# Side-chain replacements in a minibinder against a universal stress protein

The target is a universal stress protein from Thermodesulfobacterium geofontis, possibly a single domain of it.

Target sequence: MIGKATSPVTVVPAEASLILEKVLLATDGSVYSQKASLWAIGFCQKLGNILLVLSVAKTENGVSFAEECVKSAEEKAKNQGVKTESLILKGEPFEKILETSSQKGIDLIVMGCKGKTGIEKILMGSLTERVIEDSKASVVVLK

Starting binder, 79 residues: SIRYAFNVNYRGHTVPIRLVVEETEHKVIISAELRHDGRVQEIMIAFNKREGETALEVERRKRQATIFMLTEGIELLLQ

Folding the sequences together gives this model.
């Protein structure tokens, strides 16, 4: 049960049990992933973590756009004093997000609820639902 | 699921929050809806329970996850 807070809640227990040190932002340039970027940058700024930024192009034609997405997130992070490491990968976003998470030992994945097309009526995009289902890392989703 | 509705006072603003905590054998999902000045921010965190984790340990992680989620969510909403 969570009660009312009458003051800023900035206290992290000295013996915090939730590990959120390695943070991966998955971004595709959508409005939802832009919200996810801002959340992840603010989170890493407060904790002093490095933010790992991933954009996945389904095909070769999408690589240039993925590069723009990563650059945009890098610039926003830099303006907030957050260091980044960046990856651009080609393939199925679901597979690449989970592979990167595993290979890099990611504790937290941050992503938007929907991708760039956003035309589906599903409340949460199938990619996001699959990541939540199969990820061993914690997952934060912005809507 | 367990549902909460409360207000957070943050930097002179009152932010109504609706929180839903869903817990299964293997996962915890915490969803929040934050409102301010006609704007709505929705955010969710999901995490897996660890092998051998006690109920007390899970409750600690729920509280910590909620604090992190809401703090940054409120800041985003107030931008």

The site centers on a target strand running through Val139 and Val141, with a helix bearing Trp39, Phe43 and Lys46 on one flank and Ile132 and Glu133 on the other. The binder pairs its fourth strand with that strand and lays its helix against the Trp39 face.

The structures here are models, and every effect on binding is computed from them, not measured. Replacements are always in the binder, and each variant is compared with the incumbent, the best design so far.

## 1. p.Tyr4Ile + p.Ile43Met

Imagine a binder differing from the starting design only by p.Tyr4Ile + p.Ile43Met. How does its affinity compare?

Result: Predicted affinity is lower, so the start remains the incumbent. On the binder's fourth strand, Ile43 rests against target Trp39, Val140 and Leu142. Methionine loses Val140, and the pose shifts. A compact, branched side chain may fit better here, but the replacement at position 4 could also contribute, although neither residue there holds a steady target contact.

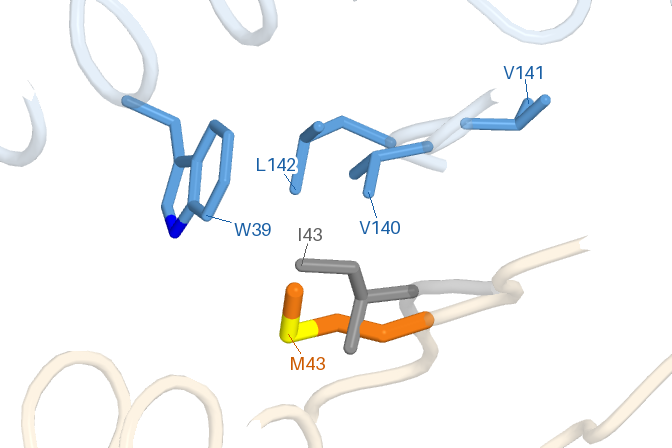
The p.Ile43Met replacement beside target Trp39, Val140 and Leu142, with the old side chain gray, the new one orange and target residues blue. Only one of the repeated predictions is pictured each time, with dashes for its possible hydrogen bonds; a bond that most other predictions lack is treated as absent in the text.

## 2. p.Lys27Tyr

Could you tell me whether p.Lys27Tyr gains or loses affinity?

Result: It is predicted to lose affinity and is set aside. Lys27, on the binder's third strand, hydrogen-bonds to the backbone of target Ile132 and lies against Glu133. Tyrosine meets target Met124 instead, in a shifted pose where binder Ile43 leaves target Trp39. Removing a positive charge beside an acidic residue plausibly loosens this anchor.

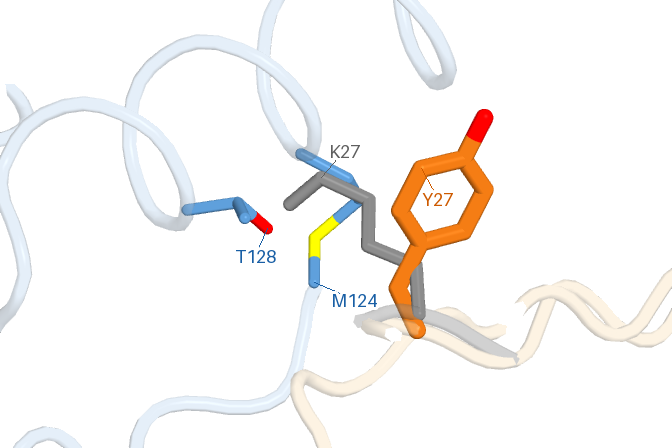
The p.Lys27Tyr replacement near target Met124 and Thr128, with the old binder superimposed on the new pose.

## 3. p.Gln41Ala + p.Glu72Asp

Does p.Gln41Ala + p.Glu72Asp raise, lower or preserve binding?

Result: It lowers predicted binding sharply, and the incumbent stands. Binder Gln41 only grazes the target, whereas Glu72, on the binder's helix, lies across target Trp39, Gly42 and Phe43 and forms a salt bridge with Lys46. Aspartate may be too short to span that surface, but the variant has no reliable pose, and the two effects cannot be separated.

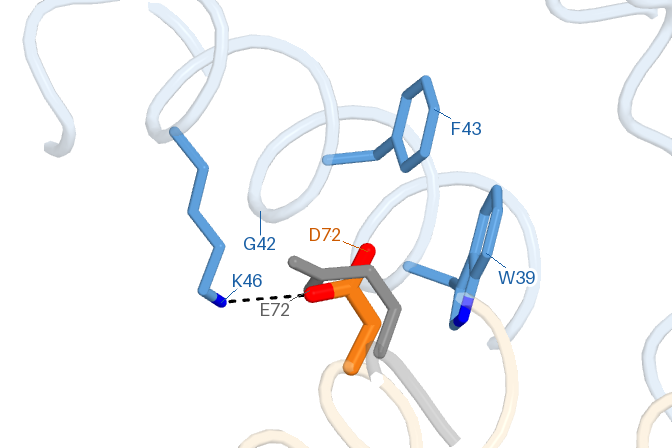
The p.Glu72Asp replacement with target Trp39, Gly42, Phe43 and Lys46.

## 4. p.Phe68Asp

Before p.Phe68Asp goes on an order sheet, does it hurt binding?

Result: No, it is predicted to help greatly, and this variant becomes the incumbent. Phe68, on the binder's helix, touches target Leu18, Leu20 and Phe43; aspartate keeps only Phe43. The backbone of binder Met69 gains a hydrogen bond to target Trp39. Perhaps removing the bulky ring lets the helix settle, but the contacts do not fully explain so large a gain.

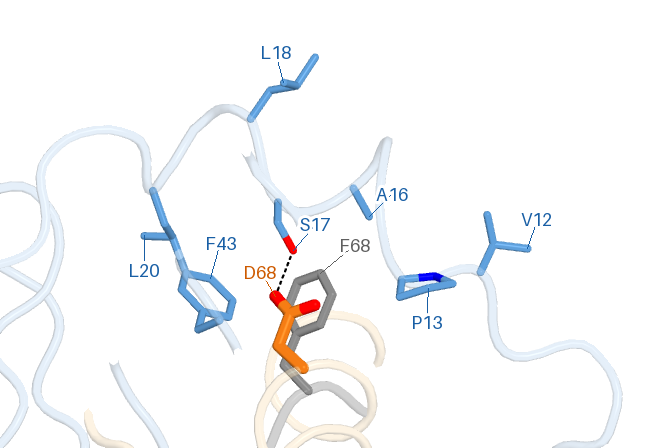
The p.Phe68Asp replacement near target Leu18, Leu20 and Phe43.

## 5. p.Met44Gln

If p.Met44Gln is the only difference from the incumbent, how does affinity compare?

Result: Modeled affinity is much lower, and the variant is dropped. Binder Met44 pairs with target Val141 through the backbone and also presses against it. Glutamine preserves the backbone bond but loses the packing. Since the side chains are similar in length, the likely problem is a polar amide on a hydrophobic surface.

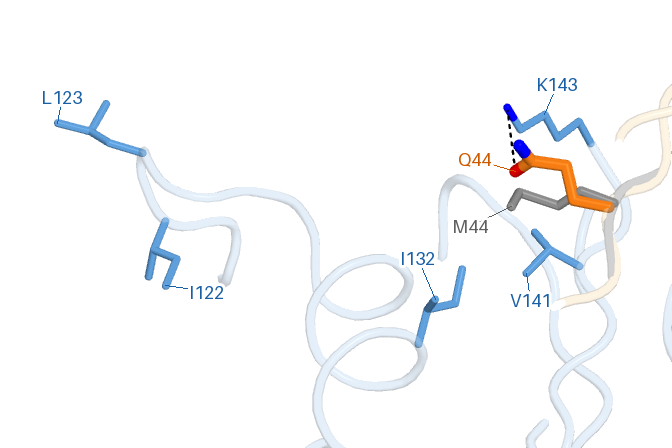
The p.Met44Gln replacement among target Leu123, Ile132 and Val141.

## 6. p.Glu42Ser

Is affinity gained or lost with p.Glu42Ser?

Result: Neither, by prediction, so the incumbent stays. Glu42, on the binder's pairing strand, touches target Thr117 and hydrogen-bonds to the Gly118 backbone. Serine gives up both but retains the contact and backbone pairing with target Lys143. That pairing seems to matter more than the side chain's reach.

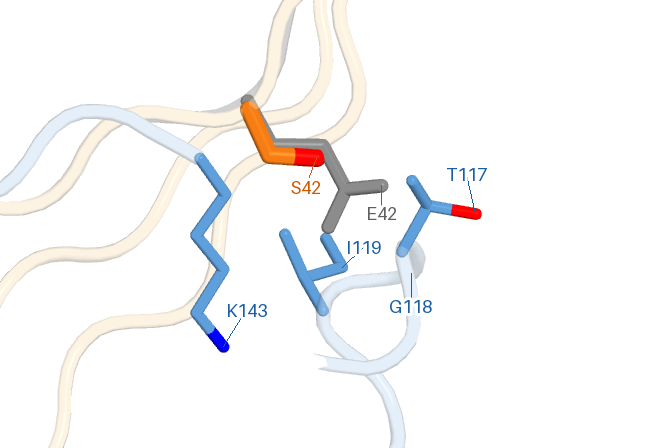
The p.Glu42Ser replacement beside target Thr117, Gly118 and Lys143.

## 7. p.Lys27Glu

Is binding raised, lowered or preserved by p.Lys27Glu?

Result: Computed binding falls steeply, and the replacement is not kept. Binder Lys27 donates a hydrogen bond to the backbone of target Ile132, next to Glu133. Glutamate cannot donate that bond and would probably repel Glu133. This explanation rests on chemistry, as no dependable pose emerges.

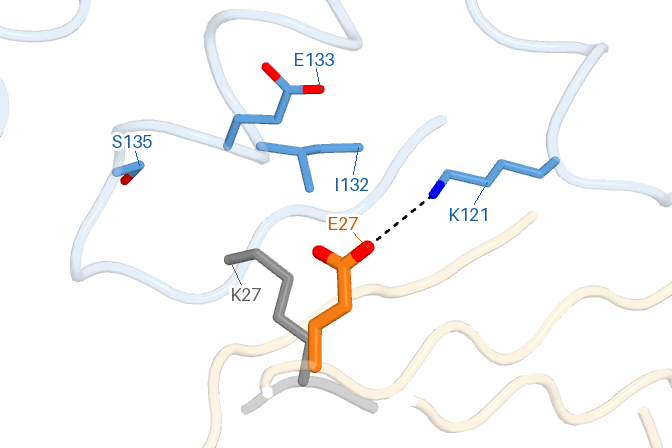
The p.Lys27Glu replacement near target Ile132, Glu133 and Ser135.

## 8. p.Lys27Arg + p.Lys62Arg

Would p.Lys27Arg + p.Lys62Arg harm binding?

Result: No, predicted binding improves, and both replacements pass into the new incumbent. Arg27 stays against target Ile132 but drops lysine's hydrogen bond, while binder Asn48 gains one to that backbone. Position 62, on the binder's helix, has no lasting target contact before or after. Arginine's broad, positive tip may suit the surface at Ile132, though this pair alone cannot assign the credit.

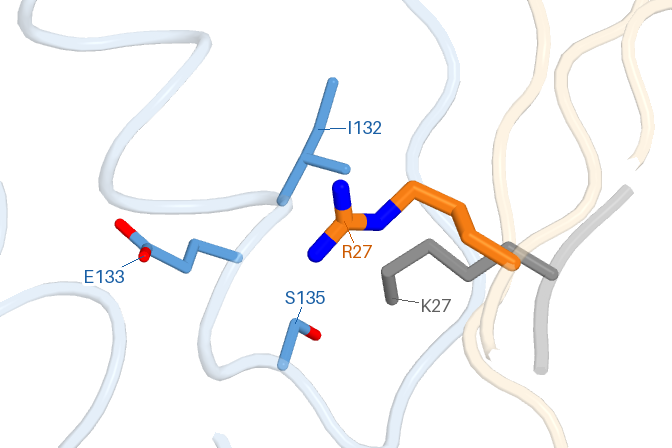
The p.Lys27Arg replacement beside target Ile132, Glu133 and Ser135.

## 9. p.Ile43Asn + p.Glu72Gln

Picture the incumbent with p.Ile43Asn + p.Glu72Gln. How does its affinity compare?

Result: Predicted affinity is far lower, and the incumbent holds. No trustworthy pose is found. Asparagine would put a polar group where binder Ile43 meets target Trp39, Val140 and Leu142, while glutamine removes the charge behind the salt bridge to target Lys46. Either could be costly.

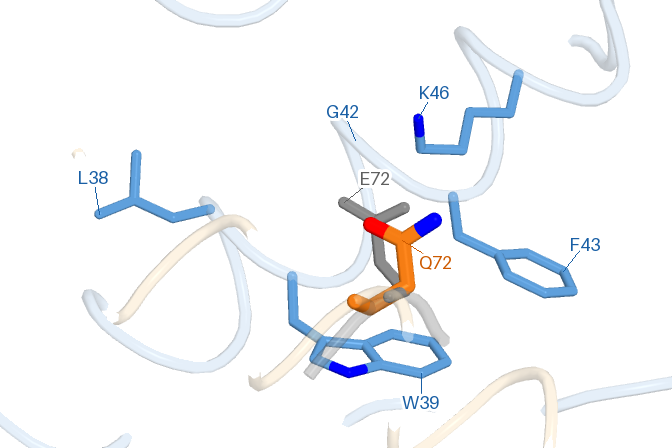
The p.Glu72Gln replacement with target Trp39, Gly42, Phe43 and Lys46.

## 10. p.Asn7Thr + p.Glu72Gln

Can you say whether p.Asn7Thr + p.Glu72Gln gains or loses affinity?

Result: It gains predicted affinity, and both replacements are carried forward. Gln72 loses the salt bridge to target Lys46 but still covers Trp39, Gly42 and Phe43, and binder Leu76 now reaches Trp39. On the binder's first strand, Asn7 merely brushes target Gly3 and Lys4, and threonine makes no steady contact. Neither replacement is isolated, but the salt bridge appears dispensable, which points to p.Ile43Asn as the main liability in variant 9.

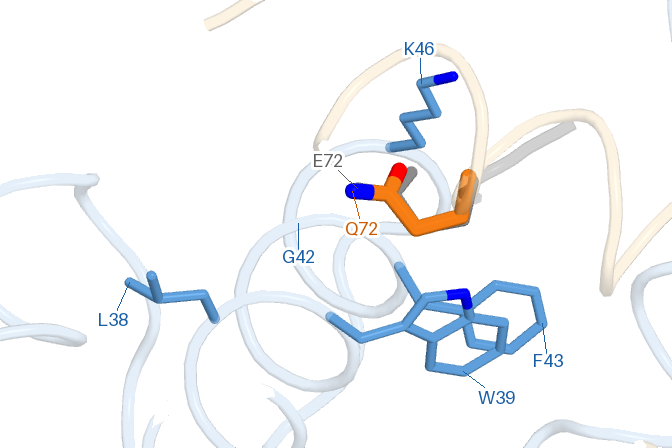
The p.Glu72Gln replacement alongside target Leu38, Trp39, Phe43 and Lys46.

## 11. p.Arg27Lys

Does p.Arg27Lys strengthen, weaken or preserve binding?

Result: It weakens binding in the model, so arginine stays. Lysine hydrogen-bonds to the backbones of target Ile132 and Glu133 but loses arginine's packing against Ile132, and binder Leu76 leaves target Trp39. Packing may count for more here than added hydrogen bonds. This reversal also supports a role for Arg27 in variant 8.

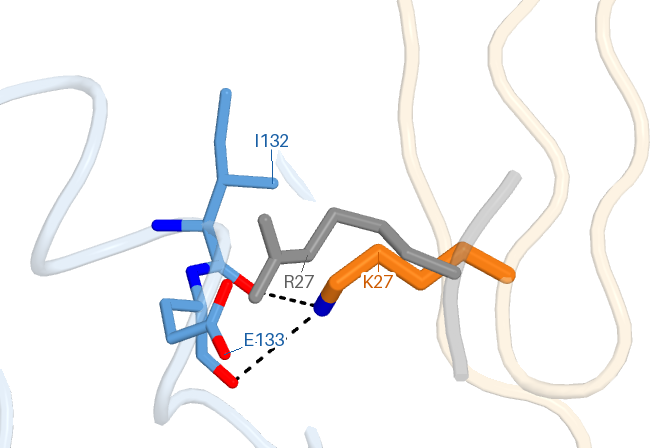
The p.Arg27Lys replacement next to target Ile132 and Glu133.

## 12. p.Leu19Met

Before anyone orders p.Leu19Met, does it cost any binding?

Result: No, it is predicted to be essentially neutral and is not adopted. On the binder's second strand, leucine and methionine both just skim target Ile119. Exchanging similar hydrophobic side chains at the rim apparently changes little.

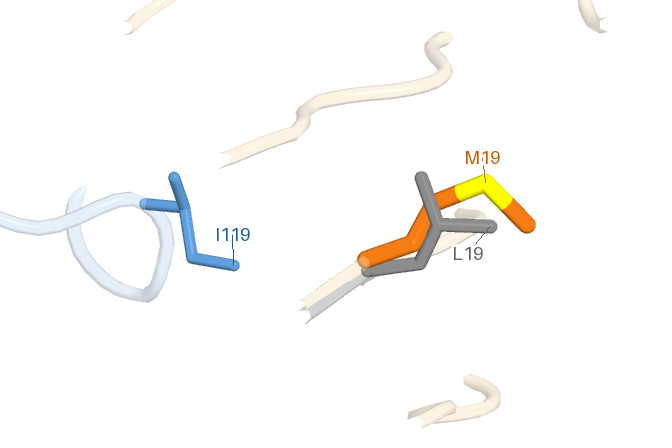
The p.Leu19Met replacement near target Ile119.

## 13. p.Glu42Tyr

Suppose the binder differs only by p.Glu42Tyr. How does affinity compare?

Result: Computed affinity is comparable, and the incumbent remains. Tyrosine gives up glutamate's salt bridge with target Lys143 and hydrogen bond to Gly118, but reaches Ile119 and Ile122. New packing may offset the lost polar bonds. As with serine, the backbone pairing with Lys143 survives.

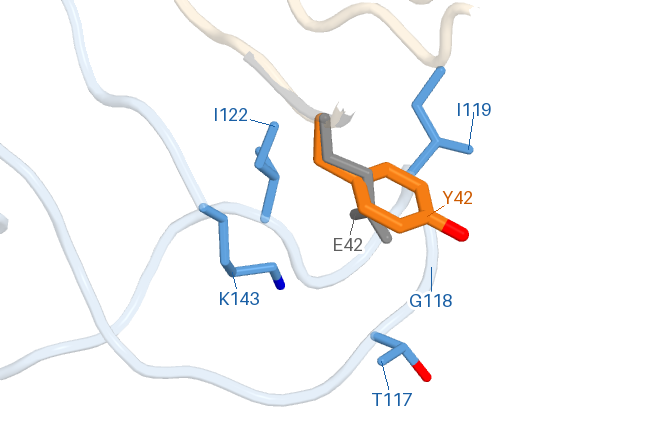
The p.Glu42Tyr replacement among target Gly118, Ile119, Ile122 and Lys143.

## 14. p.Gln64Thr

Would you expect p.Gln64Thr to gain or lose affinity?

Result: Neither a gain nor a loss is predicted, so Gln64 stays. This position on the binder's helix lost its contact with target Leu18 when Asp68 arrived. Neither glutamine nor threonine now engages the target consistently, which probably explains the indifference.

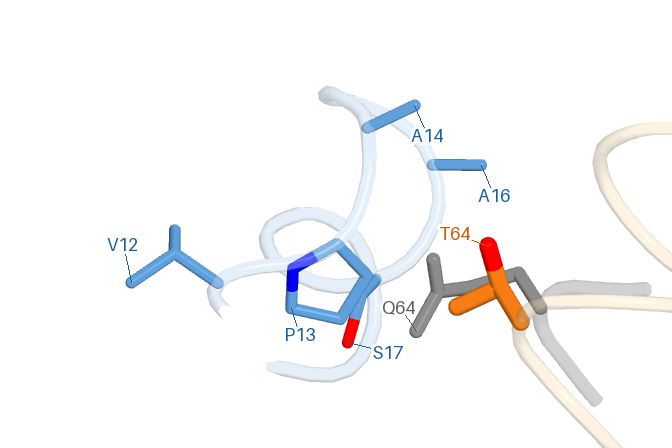
The p.Gln64Thr replacement with target Pro13, Ala16 and Ser17.

## 15. p.Ala5Ser + p.Asn48Ser

Does p.Ala5Ser + p.Asn48Ser raise binding, lower it or leave it alone?

Result: It lowers predicted binding and is discarded. Asn48, on the binder's pairing strand, hydrogen-bonds to the backbones of target Ile132 and Ser135. The shorter serine reaches only Ser135, and binder Arg27 loses its packing on Ile132. Position 5 only grazes target Lys4 either way, making position 48 the likelier, though unproven, cause.

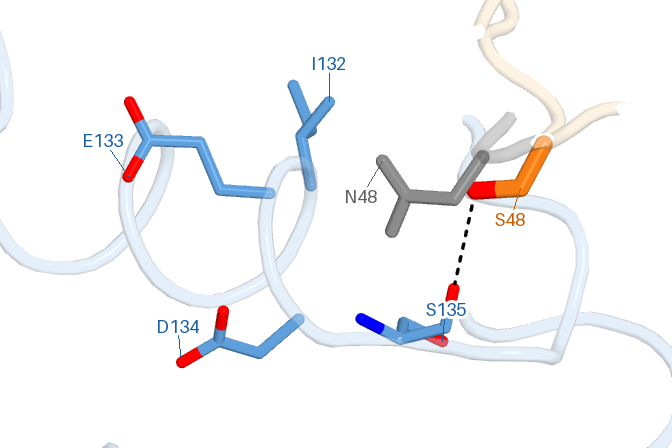
The p.Asn48Ser replacement near target Ile132 and Ser135.

## 16. p.Arg27Lys + p.Met44Gln

Is p.Arg27Lys + p.Met44Gln bad for binding?

Result: Yes, predicted binding suffers badly, and the incumbent is unchanged. Gln44 keeps its backbone bond to target Val141 but loses methionine's packing against Leu123 and Val141. Lys27 trades packing on target Ile132 for a hydrogen bond. Each replacement is unfavorable alone, and the earlier variants suggest that glutamine costs more.

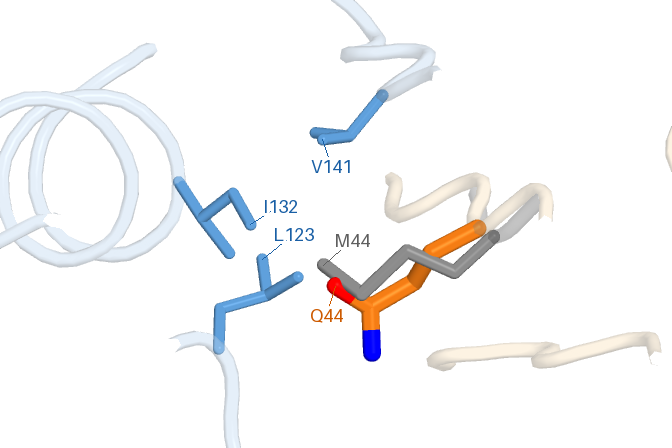
The p.Met44Gln replacement beside target Leu123, Ile132 and Val141.

## 17. p.Met44Gln + p.Ala65Asn

Imagine the incumbent carrying p.Met44Gln + p.Ala65Asn. How does its affinity compare?

Result: Modeled affinity is much lower, and neither replacement is kept. Gln44 exchanges packing on target Leu123 and Val141 for a hydrogen bond to Lys143. On the binder's helix, Asn65 touches target Leu20, where alanine has no steady contact. The pose shifts, and binder Asn48 loses its hydrogen bonds. The new contacts apparently cannot make up for these losses.

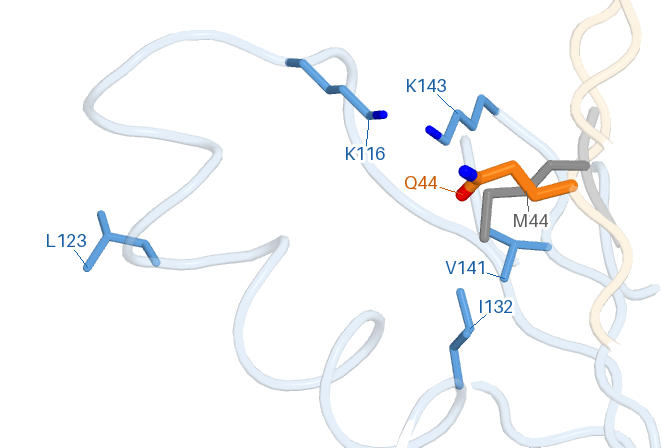
The p.Met44Gln replacement with target Leu123, Val141 and Lys143.

## What does this target want from a binder?

The best design is variant 10, which carries p.Asn7Thr + p.Lys27Arg + p.Lys62Arg + p.Phe68Asp + p.Glu72Gln. It has a confidently modeled interface and is predicted to bind far better than the start.

Final sequence: SIRYAFTVNYRGHTVPIRLVVEETEHRVIISAELRHDGRVQEIMIAFNKREGETALEVERRRRQATIDMLTQGIELLLQ

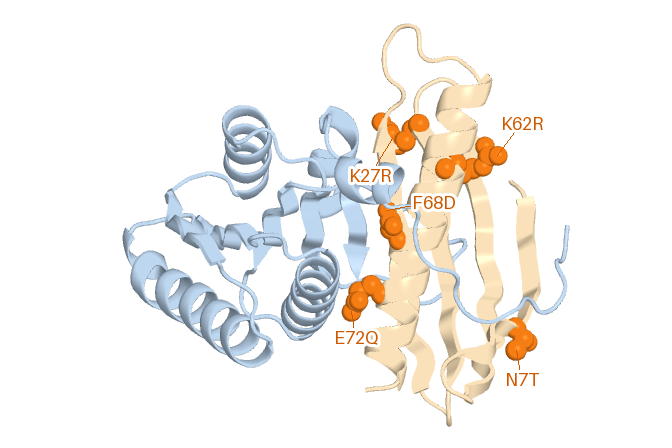
The whole final complex, with the target pale blue, the binder pale orange and side chains that differ from the start as orange spheres.

The predictions favor a binder strand whose positions 42, 44 and 46 pair through the backbone with target Lys143, Val141 and Val139. Hydrophobic side chains support that pairing: Ile43 against target Trp39, Val140 and Leu142, and Met44 against Leu123 and Val141. Position 42 is permissive, accepting glutamate, serine or tyrosine.

Near target Ile132 and Glu133, the models prefer a positive side chain at binder position 27, arginine over lysine, and probably asparagine at 48 to reach the target backbone. On the binder's helix, they strongly favor aspartate over phenylalanine at 68. Position 72 appears to need enough length to cover target Trp39 and Phe43, but no charge.

The predictions argue against glutamine at 44 and glutamate or tyrosine at 27. Less certainly, because these come only in pairs, they also disfavor asparagine or methionine at 43, serine at 48 and aspartate at 72.